Student: The target is the flagellar biosynthesis protein FlgN from Pseudomonadota: MYEDSFISVSTTLLEETKALRSFIEILKKEEQVLIEGKFEEIDFYSSEKFRLIEILTQFNDHRENYLKAQGIDLDKNCMNNWLSKQNSDQIRIIEIWNELLDLAGIAKKLNQSNGLIIAARYQHHQRALAAIHSAAGNVSCYGSKGQPCI

The starting minibinder is: MSRSERHIESVKEFLKVIDEIEPSEDVSNLKAKAEILLKDLKEWVEYIAEEGEESSDENSNDLADIYMLIYLQTAYNDVEFKLYRLLSQ

Predicted structure:
């Protein structure tokens, strides 16, 4: 029962790692599409990002439910707390866990970087629009010499 | 439903609306709603990131926080890009 309700933590972490690597590959492809201006492809990559982050969230939720069932308080140290209560044969799980944390940090940074590309395009468009509206409003009232008009 | 879950559902609802909008519709109200949503998402990202930094222990953010930050950033990027595309027409 106890071992059966504990589906191998290492197996589950490896599957989660695979999903996270897939998410990183989607981010790299999205970056390329953004740089190349192939905006018709963006909806596909956005959909894939949402699908994969939901899968990753499900892995995390299942792991947290398992840790709660083990009597471990859920906090940022809960996995380390669980590992400290295991025997020394859990070295492989520690290695997989640290790799997962590292990949998650990479995914976070790549996603932020793609966000900056999008934000720059949006900000540039808004500045251009504001400049057009300002020029249109000023043309009839002020000449290039600053003389007022009524 | 938690506050985070409400924000996630609001993002999903908004994305359905923007995908279905017709070119003849008045987009000014949609732009205002999108900018409010973007502000809310950014505040959540900052809140979660600051909570992780308050712990000076190893691994300042846990994995649950990192996944929530990734989700919120993904939502932010998607909303902002769709708004950019809509307003560029």
């Amino acid at each position: 029962m106890y071992e059966d309700s504990f589906i191998s933590v290492s197996t589950t972490l490896l599957e989660e790692t695979k999903a996270l690597r897939s998410f990183i590959e989607i981010l790299k492809k999205e970056e390329q599409v953004l740089i190349e201006g192939k905006f018709e492809e963006i909806d596909f990559y956005s959909s894939e990002k949402f699908r994969l982050i939901e899968i990753l969230t499900q892995f995390n939720d299942h792991r947290e439910n398992y840790l709660k069932a083990q009597g471990i308080d859920l906090d940022k140290n809960c996995m380390n707390n669980w590992l400290s209560k295991q025997n020394s044969d859990q070295i492989r799980i520690i290695e997989i866990w640290n790799e997962l944390l590292d990949l998650a940090g990479i995914a976070k940074k790549l996603n932020q970087s793609n966000g900056l590309i999008i934000a720059a395009r949006y900000q540039h468009h808004q500045r251009a629009l504001a400049a057009i509206h300002s020029a249109a409003g000023n043309v009839s009232c002020y000449g290039s010499k600053g003389q007022p008009c009524i | 439903m938690s506050r985070s879950e409400r924000h996630i559902e609001s993002v999903k609802e908004f994305l359905k609306v923007i995908d279905e909008i017709e070119p003849s519709e008045d987009v000014s109200n949609l732009k205002a709603k999108a900018e409010i949503l973007l502000k809310d998402l950014k505040e959540w990202v900052e809140y979660i990131a600051e909570e992780g930094e308050e712990s000076s222990d190893e691994n300042s953010n846990d994995l649950a926080d990192i996944y929530m930050l990734i989700y919120l950033q993904t939502a932010y990027n998607d909303v902002e890009f769709k708004l950019y595309r809509l307003l560029s027409q």

Where do they meet?

Tutor: Mainly along the binder's third helix. Its Leu63, Tyr67 and Ile70 lie against a largely hydrophobic stretch that includes target Phe23, Ile53, Trp97 and Leu100. Binder Tyr71 and Thr74 meet target Phe50, while binder Phe81 and Tyr84 reach target Phe39. The structures and all effects on binding come from a model, with nothing measured.

Student: Does Lys42→Gln make a tighter or looser binder?

Tutor: Neither; predicted affinity about matches the start. This position in the binder's second helix has no lasting contact with FlgN as either residue, so its charge probably matters little. The starting design remains the current lead.

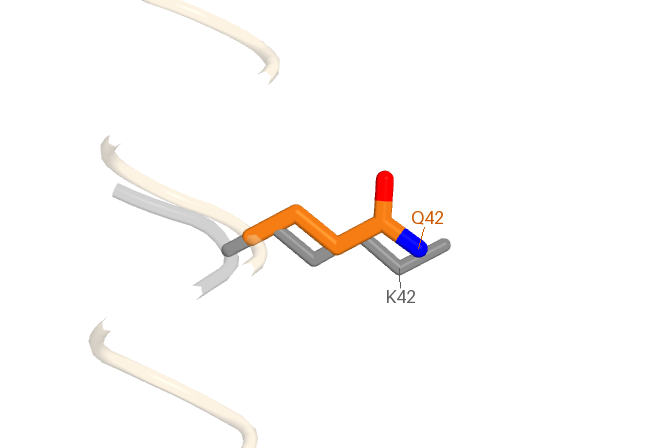
Lys42→Gln has no target residue near enough to draw; close-ups show old side chains in gray, new ones in orange and target residues in blue. Each close-up shows one of several predicted models, with close polar atoms joined by dashes; the text goes by what most predictions agree on, which may be fewer bonds.

Student: Is binding increased, decreased or unchanged by Gln73→Arg?

Tutor: Essentially unchanged, in the prediction. Glutamine in the third helix rests against target Asn111 and Gln112, while arginine keeps only Gln112. Binder Glu35 also loses its hydrogen bond to target Tyr122. Neither lost contact appears essential.

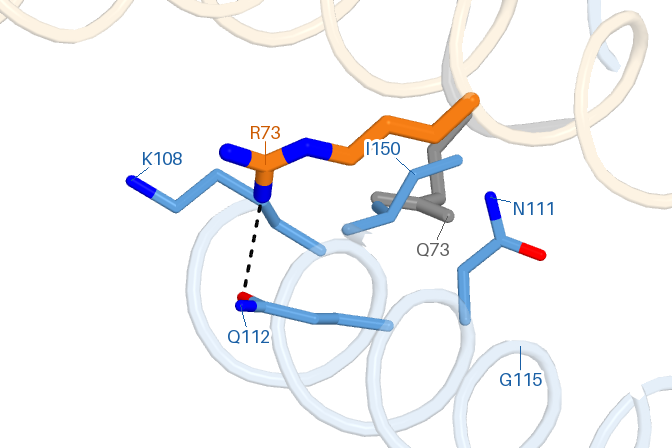
Gln73→Arg, with target Lys108, Asn111 and Gln112.

Student: How does Ile70→Val affect recognition of the target?

Tutor: Predicted recognition looks much the same. Valine, a carbon shorter, gives up target Ala107 but keeps Phe23, Ile53, Lys108 and the backbone hydrogen bond to Asn111. That seems to be enough hydrophobic contact.

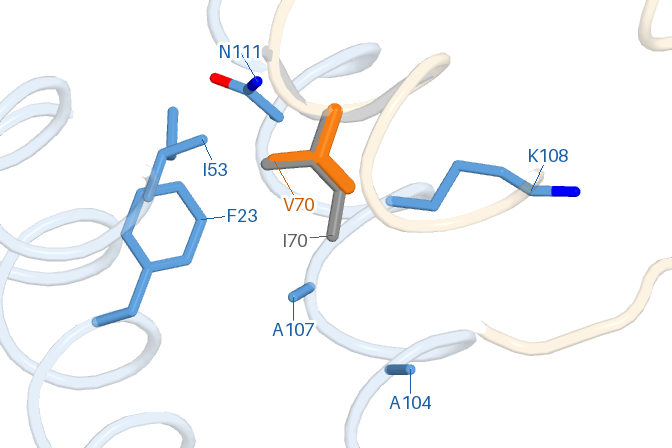
Ile70→Val, with target Phe23, Ile53, Ala107 and Asn111.

Student: Is Tyr67→Lys/Leu83→Pro a gain-of-binding variant?

Tutor: No, it is predicted to lose a great deal, and the model cannot place the binder reliably. Tyr67 hydrogen-bonds to target Glu16 and lies against Ile53, Leu56 and Asn60, while Leu83 meets target Tyr122. Lysine may bring a charge into a partly hydrophobic spot, and proline may distort the third helix. The trial cannot separate their effects.

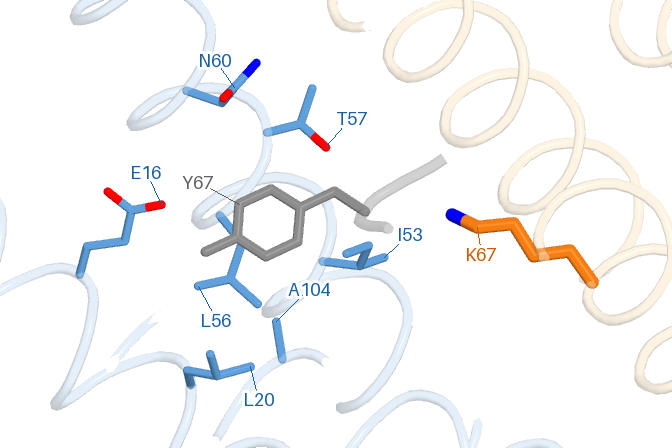
Tyr67→Lys, with the variant laid onto the earlier design's pose, beside target Glu16, Ile53, Leu56 and Asn60.

Student: Does Gly52→Asp give a better or worse binder?

Tutor: Neither; it is expected to stay comparable. The second-helix glycine makes no sustained target contact, and aspartate only grazes target Lys108, perhaps too lightly for the opposite charges to help.

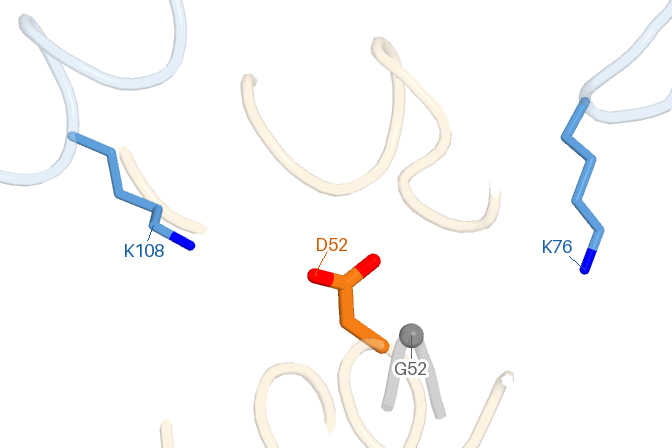
Gly52→Asp, with target Lys76 and Lys108.

Student: Is Val17→Ile/Tyr84→Phe a help or a hindrance?

Tutor: Neither, the model suggests. Binder position 17, in the first helix, stays off the interface. Phe84 keeps the tyrosine's contacts with target Phe39, Arg121, Tyr122 and His125, so the hydroxyl looks dispensable. Target Tyr122 gains contact with binder Leu87 and loses its hydrogen bond to binder Glu35.

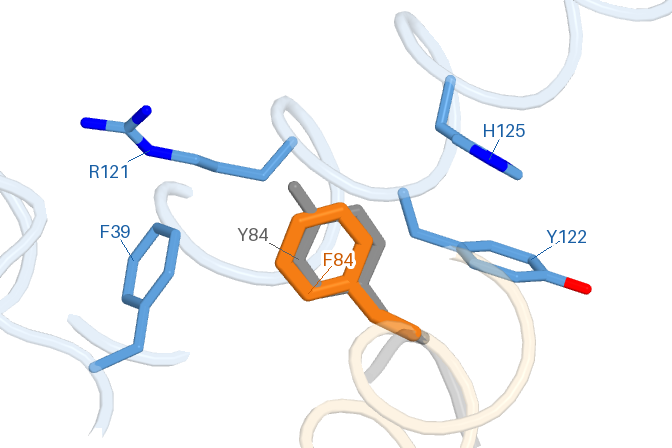
Tyr84→Phe, with target Phe39, Arg121, Tyr122 and His125.

Student: Tighter or looser with Glu51→Pro?

Tutor: Neither; computed affinity is close to the current lead's. Proline can disrupt a helix, but it seems tolerated at this second-helix position, where neither residue engages FlgN.

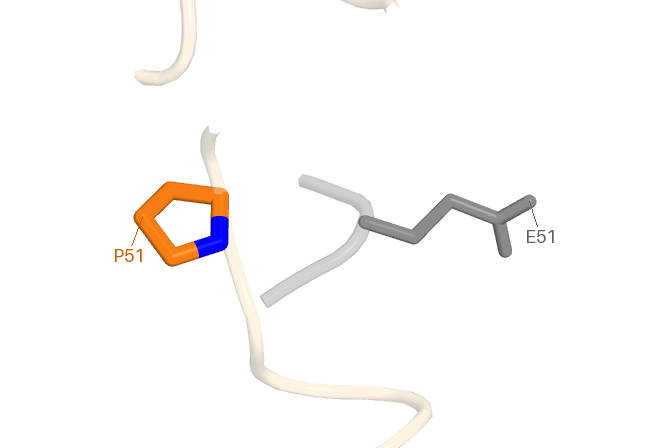
Glu51→Pro, with the old binder laid onto the new pose and no target residue near enough to draw.

Student: How would you classify Ala64→Ile?

Tutor: Predicted binding is about unchanged. The third-helix alanine brushes target Asn60 and Glu64, whereas isoleucine settles against Asn60. Binder Ser55 also gains a hydrogen bond to target Lys76. A polar neighbour probably offers little reward for extra hydrophobic bulk.

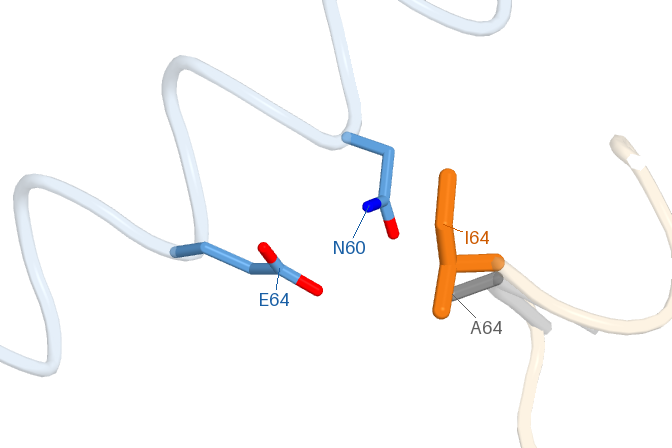
Ala64→Ile, with target Asn60 and Glu64.

Student: What does Val17→Thr/Ile48→Lys do to recognition?

Tutor: It looks essentially the same in the model. These first- and second-helix positions become more polar, but neither holds the target before or after, which probably explains it.

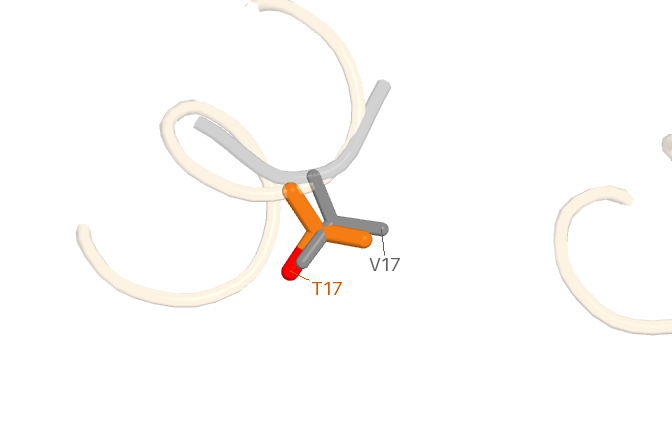
Val17→Thr, with no target residue near enough to draw.

Student: Does Glu35→Trp gain binding?

Tutor: No, the prediction is neutral. The second-helix glutamate's hydrogen bond to target Tyr122 gives way to a glancing contact. Binder Tyr71 gains a hydrogen bond to target Glu54 and binder Leu87 reaches Tyr122, while binder Leu69 leaves target Lys108. These shifts may offset one another.

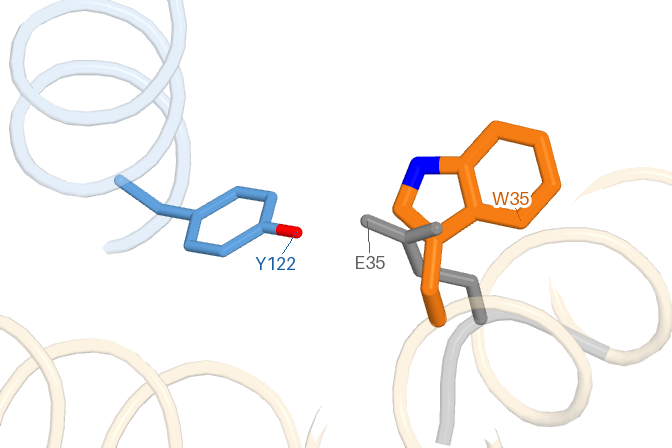
Glu35→Trp, with target Tyr122.

Student: Better or worse with Ala64→His/Leu87→Ala?

Tutor: Neither; the modelled binding is comparable. Histidine, like alanine, only skims target Asn60 and Glu64. Near the end of the third helix, binder position 87 hydrogen-bonds to target His125 through its backbone, which alanine does too.

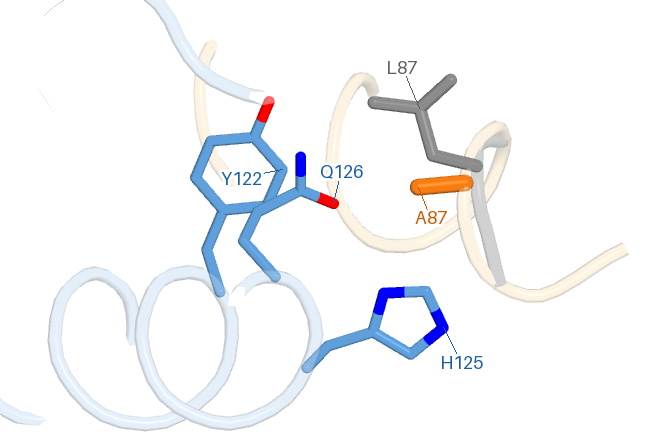
Leu87→Ala, with target Tyr122, His125 and Gln126.

Student: What is your verdict on Phe81→Tyr?

Tutor: Neither help nor hindrance is predicted. The ring still sits against target Phe39, Ile42 and Ile118, and the new hydroxyl hydrogen-bonds to the backbone of Phe39. That bond may merely repay the cost of taking the hydroxyl out of water.

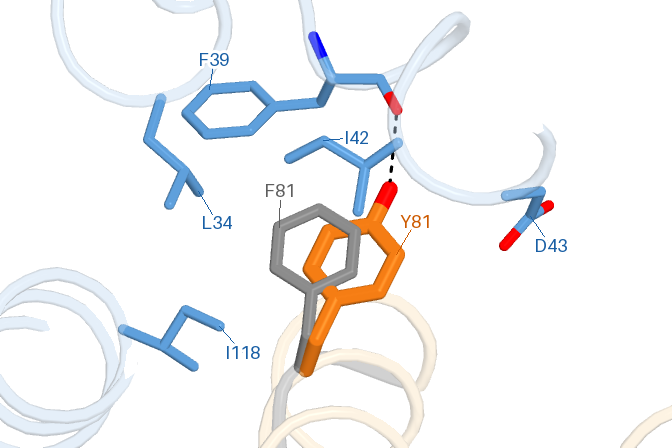
Phe81→Tyr, with target Phe39, Ile42 and Ile118.

Student: Does Ile70→Tyr tighten or loosen binding?

Tutor: Neither; expected affinity stays near the current lead's. Tyrosine keeps the isoleucine's contacts, adds target Leu20, Leu56 and Ala104, and hydrogen-bonds to the Ala104 backbone. Binder Ser55 bonds to target Lys76, but binder Tyr71 loses target Ile53. Taken with valine, this suggests a site that accepts several sizes without rewarding bulk.

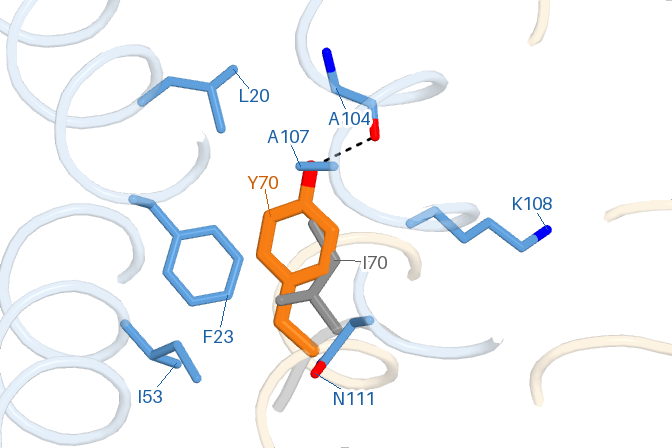
Ile70→Tyr, with target Leu20, Phe23, Ile53 and Ala104.

Student: Increased, decreased or unchanged for Tyr84→Met?

Tutor: Roughly unchanged, as computed. Methionine loses target Phe39 but keeps Arg121, Tyr122 and His125, and binder Ser88 gains a hydrogen bond to His125. A flexible hydrophobic chain can apparently stand in for the ring.

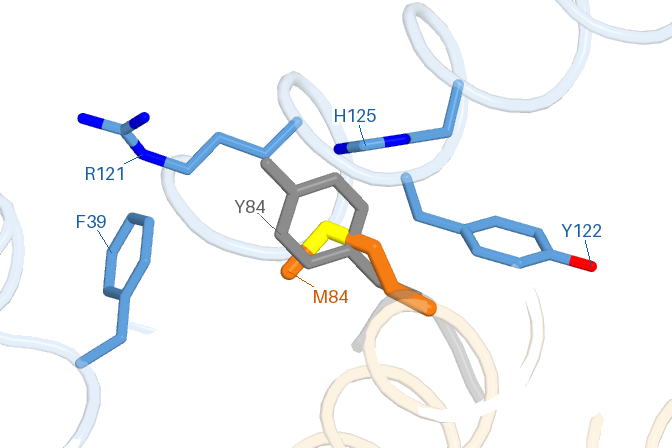
Tyr84→Met, with target Phe39, Arg121, Tyr122 and His125.

Student: How is recognition affected by Lys12→Gly?

Tutor: Predicted recognition hardly moves. The first helix loses its salt bridge to target Glu54, while binder Asn61 picks up contact with target Lys76. Salt bridges open to water often contribute little, which may apply here.

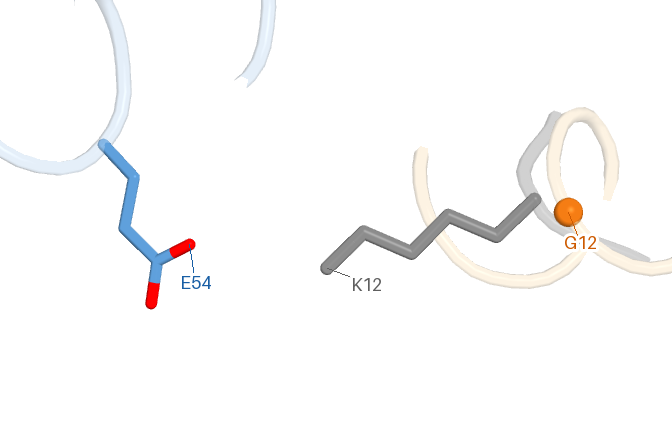
Lys12→Gly, with target Glu54.

Student: Should Glu58→Ile count as gaining binding?

Tutor: No, it is modelled as neutral. This binder loop glutamate only brushes target Asn77, and isoleucine makes no lasting contact, so there seems little to lose.

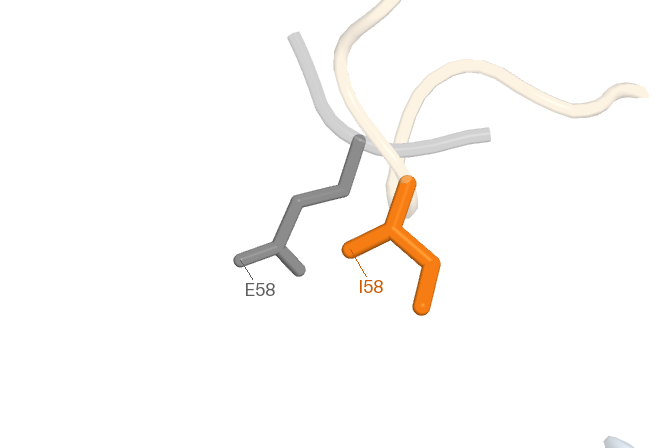
Glu58→Ile, with no target residue near enough to draw.

Student: Does Ser28→Thr/Asp78→Tyr make a better or worse binder?

Tutor: A better one, by prediction. Thr28, in the second helix, just grazes target Lys145, which serine did not. In the third helix, Asp78 hydrogen-bonded to target Ser46 and touched Phe50; tyrosine lies against both and hydrogen-bonds to target Asp43. Binder Lys82 takes over the Asp43 salt bridge from binder Arg85, which now meets target Phe39, and binder Leu87 reaches target Tyr122.

Removing a negative charge near Asp43 may help, though neither mutation can be credited alone. Both carry forward into the new current lead.

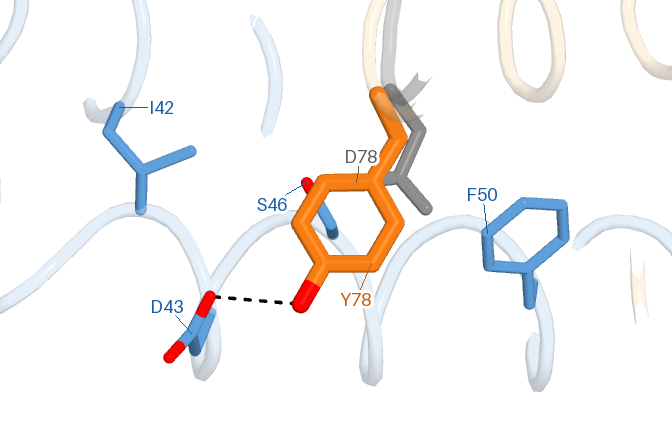
Asp78→Tyr, with target Asp43, Ser46 and Phe50.

Student: Is Tyr78→Ser a help or a hindrance?

Tutor: A help, the model predicts. Serine drops the contacts with target Asp43 and Ser46 and keeps Phe50. Binder Phe81 now reaches target Leu34, and binder Leu87 regains its backbone hydrogen bond to target His125. Perhaps a small, uncharged residue lets the helix settle better while still avoiding aspartate's charge. This becomes the current lead, with Thr28 and Ser78.

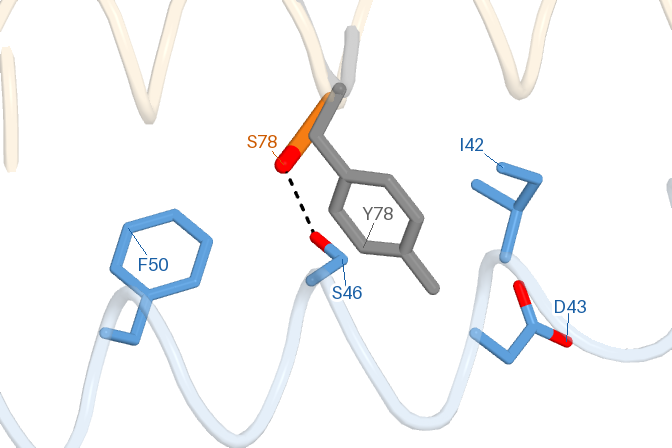
Tyr78→Ser, with target Asp43, Ser46 and Phe50.

Student: Tighter or looser with Glu22→Lys/Val27→Phe?

Tutor: Much looser, in the prediction. Neither the binder's loop position 22 nor its second-helix position 27 engages FlgN before or after, so the contacts do not explain it. The charge reversal or the bulky ring might disturb the binder's own fold.

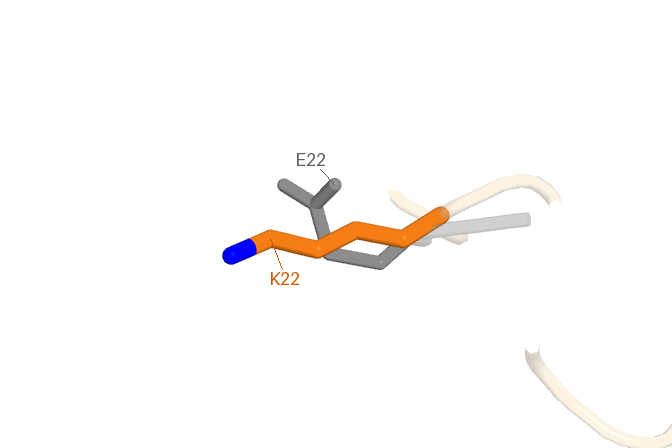
Glu22→Lys, with no target residue near enough to draw.

Student: Which design comes out best overall?

Tutor: The one carrying Ser28→Thr/Asp78→Ser, which is predicted to bind far better than the start, with a confidently modelled interface.

Its sequence is: MSRSERHIESVKEFLKVIDEIEPSEDVTNLKAKAEILLKDLKEWVEYIAEEGEESSDENSNDLADIYMLIYLQTAYNSVEFKLYRLLSQ

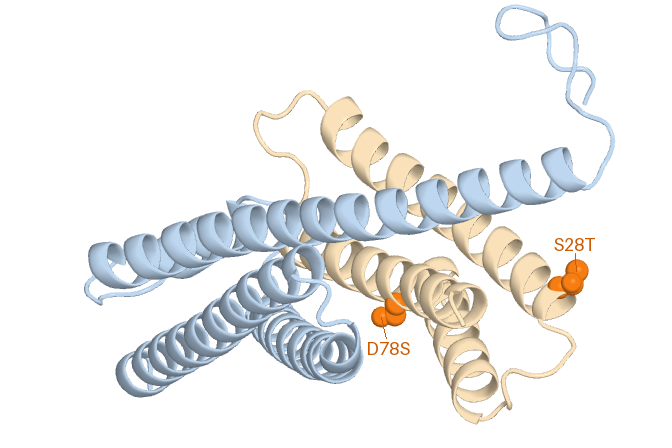
The final complex, with the target pale blue, the binder pale orange and side chains that differ from the start as orange spheres.

Student: So what does this target want from a binder?

Tutor: The predictions favor a long helix with a mostly hydrophobic face. Binder Leu63 covers target Trp97, Leu100 and Leu101, and binder Tyr67 pairs its ring with Ile53 and Leu56 and its hydroxyl with Glu16. Binder Tyr71 and Thr74 meet target Phe50, and Thr74 and Asn77 hydrogen-bond to target Asn111. None of these was varied alone.

Binder position 70 accepts isoleucine, valine or tyrosine, 81 takes phenylalanine or tyrosine, and 84 takes tyrosine, phenylalanine or methionine. The clearest preference is at 78, near target Asp43 and Phe50, where small, uncharged serine is favored over tyrosine and probably over aspartate.

The predictions disfavor Tyr67→Lys/Leu83→Pro in the binding helix and Glu22→Lys/Val27→Phe away from the interface, each tested only as a pair. They also give little reason to add bulk or hydrogen bonds simply to make more contacts.